# Nanobody variants against Bacillus pumilus acylphosphatase

Target, acylphosphatase from Bacillus pumilus: MIHYHAIITGRVQGVGFRYFVQGEAVNRGMKGWVRNTDEGHVELKVEGEQQEVLDFLKTVRKGSPFSKVTDMQMEQLPEFAHYQDFRIKG

Starting nanobody, numbered sequentially along the chain: EVQLVESGGGLVQPGRSLTLSCAASGFTISGKAVGWYRQAPGKQRELVAAIDSDGTGYADSVKGRFTISRDNAKNSIYLQMNSLRPEDTALYYCAIWRPLYDSSGELYSKIYWGQGTQVTVSS

Nothing was measured at the bench: all structures were predicted, and each effect was judged from how well the computed interface scored.

## CDR2 and the surface around target Tyr19

The first variant was A50I/D52E/I111N. In the binder, Ala50 had no steady contact, Asp52 lay against target Tyr19, and Ile111 in CDR3 met target Gln22. Predicted binding after these replacements improved.

Ile50 now rested on Tyr19, while Asn111 only grazed Gln22. Glu52 kept Tyr19 and reached further into the target, touching Gly14, hydrogen-bonding to the Gly16 backbone and forming a salt bridge with Arg18. Its extra methylene probably brought the carboxylate within range, although no replacement was tested alone. This variant became the current lead.

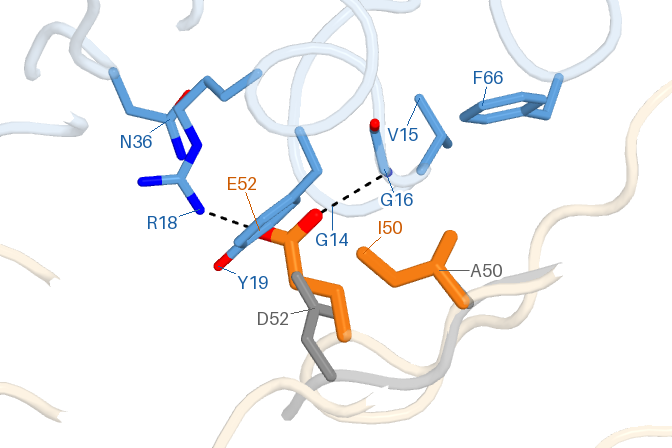
D52E and A50I beside target Gly16, Arg18 and Tyr19, with old side chains gray, new ones orange and target residues blue. Here and below, any dashes link polar atoms that lie close in one sampled model; the text counts only contacts that most of the models share.

E52N/W97F/Y108Q changed that glutamate and two CDR3 aromatics: Trp97, which lay on target Tyr19 and hydrogen-bonded to target Gln22, and Tyr108, which leaned on target Arg87. Modelled binding strength seemed far lower than for the current lead. The variant could not be placed reliably, leaving its contacts unknown. Losing the negative charge, the indole hydrogen-bond donor or the tyrosine ring could each have mattered.

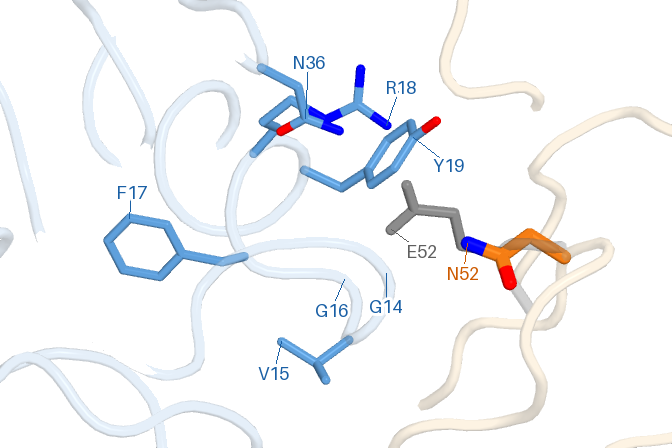
E52N near target Gly16, Arg18 and Tyr19, with the variant laid onto the earlier design's pose.

E52N/W97Y/N111Y again replaced binder Glu52 and Trp97, along with Asn111 at the edge of target Gln22. Predicted affinity fell steeply relative to the current lead. Tyr97 met target Tyr19 and Ile88, and Tyr111 met target Gln22 and Val26, but Asn52 kept only Tyr19. The added aromatic packing apparently could not make up for the lost salt bridge and hydrogen bonds.

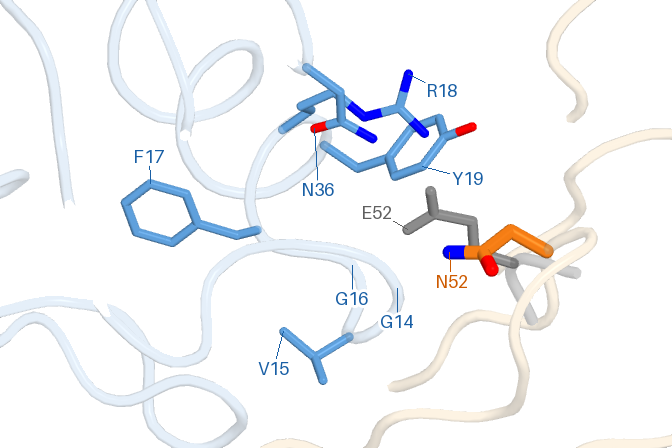
E52N beside the target stretch from Gly14 to Tyr19.

## The target's Gly14 loop and C-terminal strand

G55N/S109F replaced binder Gly55, which brushed target Gly14, and Ser109, which touched target Ile88 and shared a backbone hydrogen bond with it. The computed outcome was a gain in binding.

Asn55 hydrogen-bonded to the Gly14 backbone. Phe109 kept the Ile88 contacts and extended over target Lys89 and Gly90. Elsewhere, binder Ile50 reached target Phe66, and Glu52 added a hydrogen bond to the target Val15 backbone. Either a better-anchored loop or more buried strand surface could explain the gain. Both replacements joined the current lead.

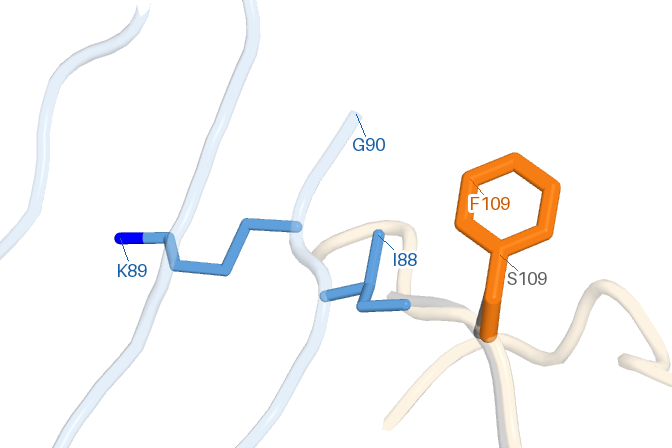
S109F beside target Ile88, Lys89 and Gly90.

N55Y/Y108L/F109Y changed binder Asn55 at target Gly14, Tyr108 on target Arg87, and Phe109 along the target's C-terminus. Binding after these replacements was predicted to be reduced. Tyr55 met target Val15 and Phe66, hydrogen-bonding to the Phe66 backbone instead of Gly14, while binder Glu52 lost its Val15 bond. Leu108 stayed on Arg87, and Tyr109 no longer covered target Gly90. The bulkier residue 55 may have unsettled the loop contacts, though the CDR3 changes could also have contributed.

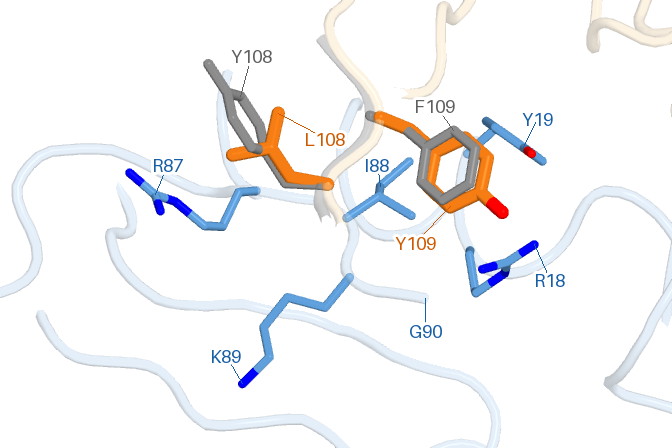
F109Y and Y108L beside target Arg87 to Gly90.

G57I gave a side chain to binder Gly57, which had only skimmed target Phe66. Predicted binding strength seemed much lower than for the current lead. Ile57 touched target Val15, but binder Ile50 lost target Gly16 and Phe66, and Glu52 lost target Gly14. A branched side chain probably crowded its neighbors or disfavored a backbone shape that glycine allowed.

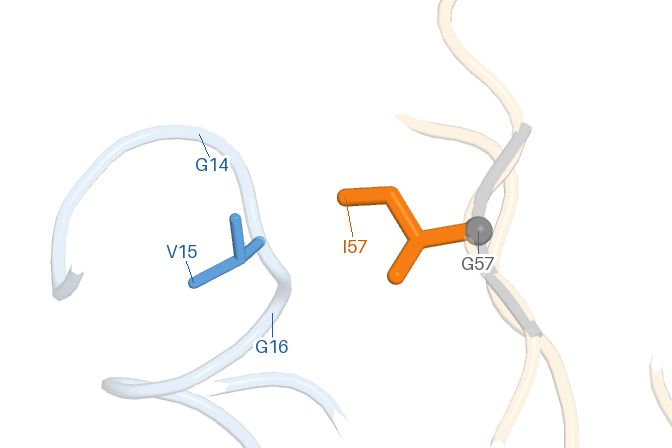
G57I near target Gly14, Val15 and Gly16, with the old binder laid onto the new pose.

E52H replaced only binder Glu52, which touched target Gly14, Gly16 and Tyr19, bonded to the Val15 and Gly16 backbone, and paired with Arg18. Computed affinity dropped sharply. His52 preserved the packing and the Gly16 bond but lost the Val15 bond and the salt bridge, and binder Ile50 slipped off target Gly16 and Phe66. Filling the space seemed insufficient: a carboxylate can accept hydrogen bonds from backbone amides while offsetting arginine's charge, a combination histidine cannot supply.

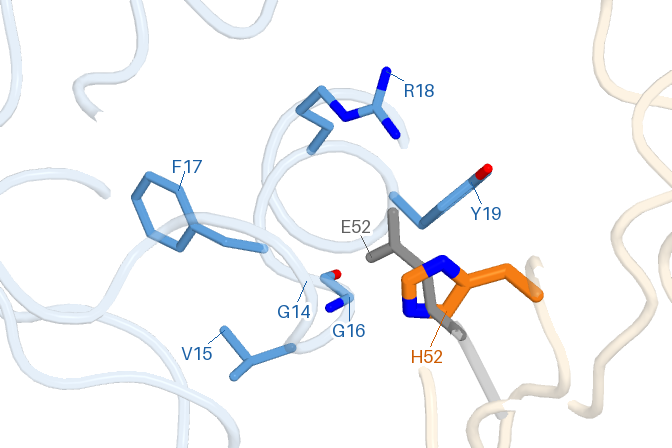
E52H beside target Val15, Gly16, Arg18 and Tyr19.

S53T/F109W enlarged binder Ser53, which had no consistent partner, and Phe109, which covered target Ile88 to Gly90. The predicted outcome was a loss of binding. Thr53 just reached target Gly14, and Trp109 made the same contacts as phenylalanine, so the contacts did not explain the loss.

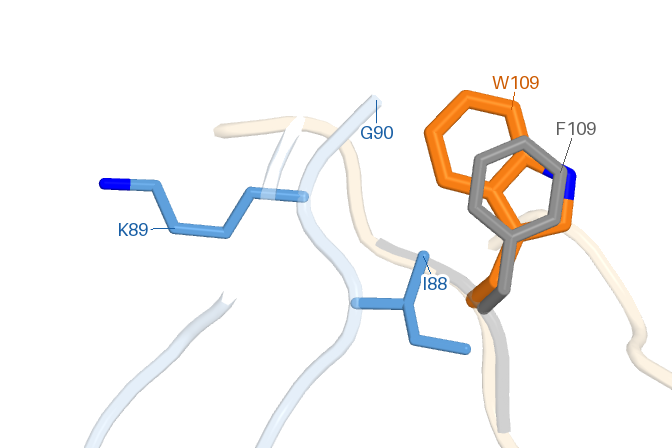
F109W against target Ile88, Lys89 and Gly90.

## Around target Arg18 and Pro65

E52D/N111I restored the binder's starting residues in place of Glu52, the partner of target Arg18, and Asn111, near target Gln22. Modelled binding afterward was greatly reduced. Ile111 lay against Gln22 and Val26 of the target helix, but Asp52 retained only target Tyr19, and binder framework residue Gln44 lost target Asn27. The shorter acid probably held the loop and Arg18 less readily.

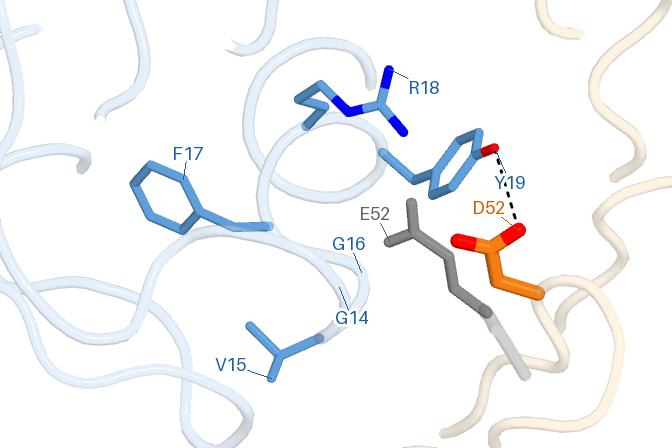
E52D near target Gly16, Arg18 and Tyr19.

E52D/F109V shortened the same glutamate and replaced the binder ring lying over target Ile88 to Gly90. Expected binding strength was far below that of the current lead. Asp52 kept target Tyr19 and the Gly16 backbone bond but missed Arg18. Val109 held only Ile88, with its backbone bond intact. Reduced reach at either position could have been responsible.

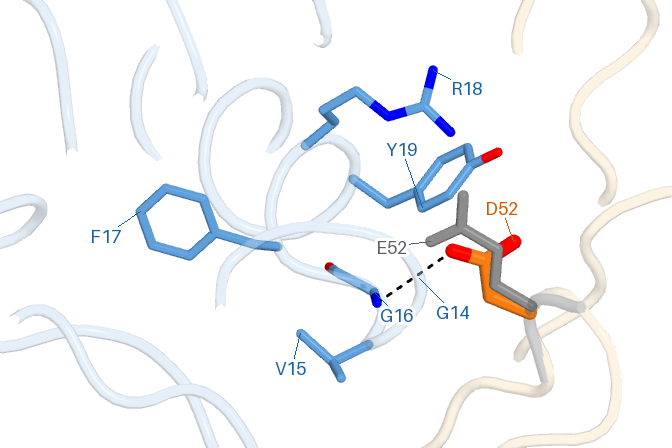
E52D beside target residues Gly14 to Tyr19.

A59V changed binder Ala59, which sat at the fringe of target Pro65. Predicted affinity rose relative to the current lead. Val59 was still only in marginal contact with Pro65, so the contacts offered no explanation. The replacement was carried forward.

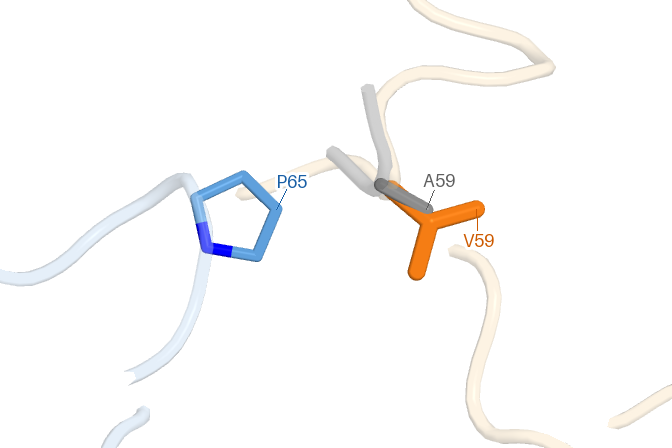
A59V next to target Pro65.

I50A/E52D/F109S returned three binder positions to their starting residues. Ile50 had touched target Gly16, Tyr19 and Phe66, Glu52 had held the target's Gly14 loop and Arg18, and Phe109 had covered its C-terminus. The computed outcome was a large loss of binding.

Ala50 only grazed Phe66, and Ser109 kept just Ile88. Asp52 this time reproduced all the glutamate's contacts, so aspartate could reach Arg18 in some poses. Lost hydrophobic packing was a plausible cause, though the shorter acid may still have fitted less well.

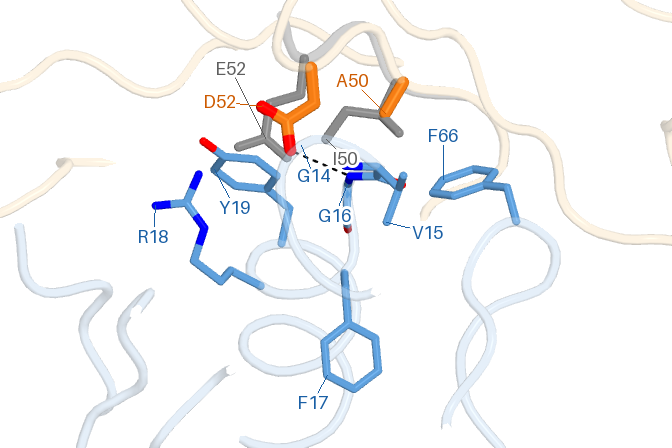
E52D and I50A among target Gly16, Arg18, Tyr19 and Phe66.

E52R/Y108T reversed the charge of binder Glu52, opposite target Arg18, and replaced Tyr108 on target Arg87. Predicted binding after this pair was severely reduced. No dependable arrangement of the complex emerged. Repulsion between Arg52 and Arg18 was a reasonable inference, but it could not be separated from the loss of the ring.

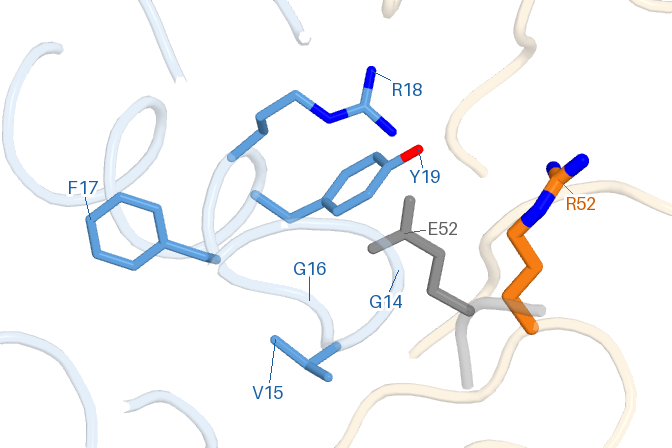
E52R near target Arg18 and Tyr19, with the variant laid onto the earlier design's pose.

## CDR3 along target Arg87 to Gly90

K32Y/Y101R/L107R changed binder Lys32 and Tyr101, neither in steady contact, and Leu107, which by then only brushed target Lys89. Modelled binding strength seemed higher than for the current lead.

Tyr32 and Arg101 also found no lasting partner. Arg107 lay against target Gly90 with a backbone-to-backbone hydrogen bond, as leucine had in the starting design, while binder Phe109 left Lys89. Renewed pairing at the end of the strand may have helped, but indirect effects of the other replacements remained possible. All three entered the current lead.

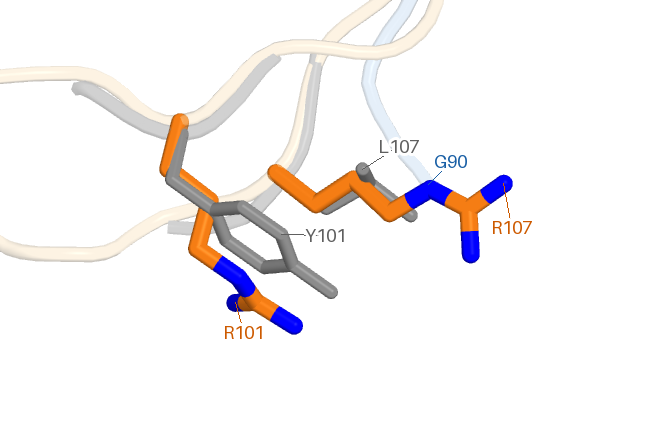
L107R and Y101R shown with target Gly90.

S53F/V59I/Y108D replaced binder Ser53 and Val59, which lightly touched target Gly14 and Pro65 respectively, and Tyr108 on target Arg87. Predicted affinity fell a long way. Phe53 made no stable contact, and Ile59 settled against Pro65. Asp108 formed a salt bridge with Arg87, but binder Asp102 lost its own, and Arg107 stopped packing against target Gly90. The new acid may simply have displaced an existing charge pair while giving up the ring.

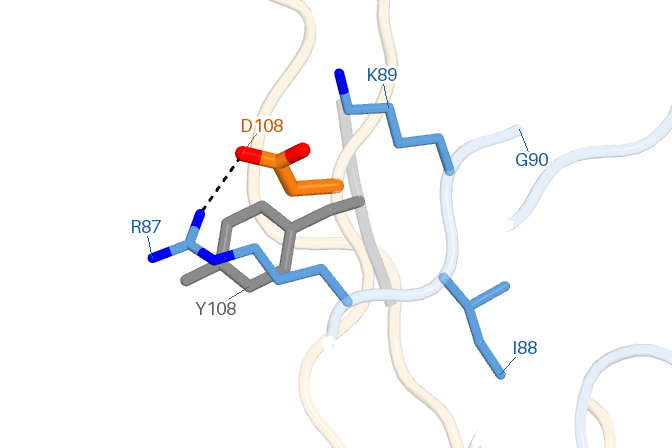
Y108D beside target Arg87 and Ile88.

R107Q/Y108Q changed binder Arg107, paired with target Gly90, and Tyr108, resting on target Arg87. The expected outcome was a large loss of binding. Gln107 lost Gly90 and only skimmed target Lys89, while Gln108 stayed on Arg87 and added a hydrogen bond. That bond probably did not compensate for the missing backbone pairing or aromatic surface.

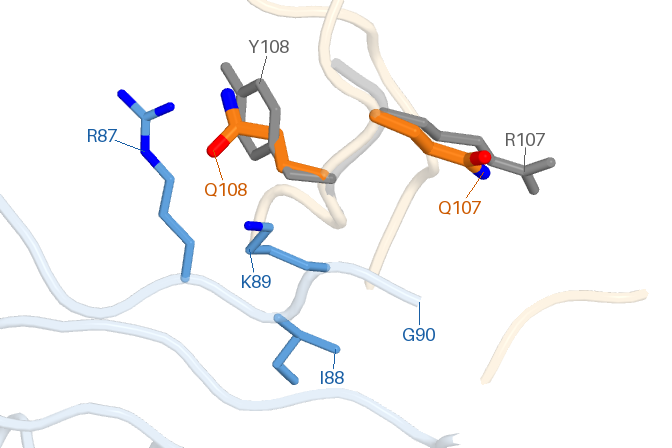
Y108Q and R107Q along target Arg87 to Gly90.

## The whole interface

The best design carried K32Y/A50I/D52E/G55N/A59V/Y101R/L107R/S109F/I111N. Its interface was modelled with confidence, and its predicted binding was far better than that of the starting nanobody.

Final sequence: EVQLVESGGGLVQPGRSLTLSCAASGFTISGYAVGWYRQAPGKQRELVAIIESDNTGYVDSVKGRFTISRDNAKNSIYLQMNSLRPEDTALYYCAIWRPLRDSSGERYFKNYWGQGTQVTVSS

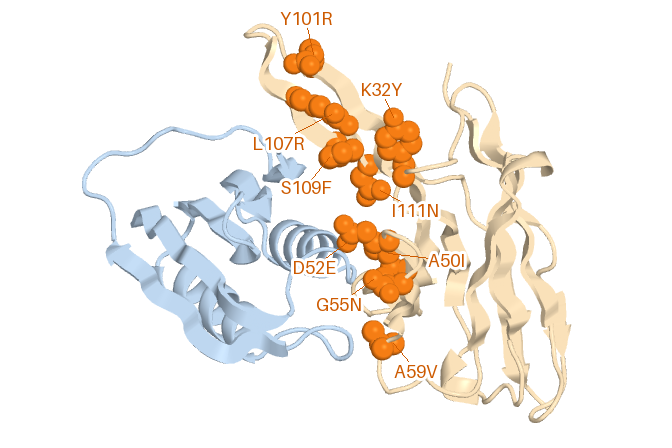
The final complex, with the target pale blue, the binder pale orange and side chains that differ from the start as orange spheres.

The predictions most clearly favored glutamate at binder position 52, joining the backbone of target Val15 and Gly16 to Arg18. Nearby, they favored hydrophobic cover for target Tyr19 from binder Ile50 and Trp97, and a compact hydrogen-bonding residue, Asn55, at target Gly14. Valine was preferred to alanine at binder position 59, for no evident reason.

Along the target's C-terminus, they favored backbone pairing through binder Arg107 and Phe109, with Tyr108 and Asp102 holding target Arg87. These preferences, like those at positions 50, 55 and 97, rested on combined replacements or on contacts alone and were less certain.

The predictions argued against a shorter, neutral or positive residue at binder position 52, isoleucine in place of Gly57, and exchanging Tyr108 or Phe109 for any residue tried. New contacts seldom helped when they came at the expense of those made by Glu52.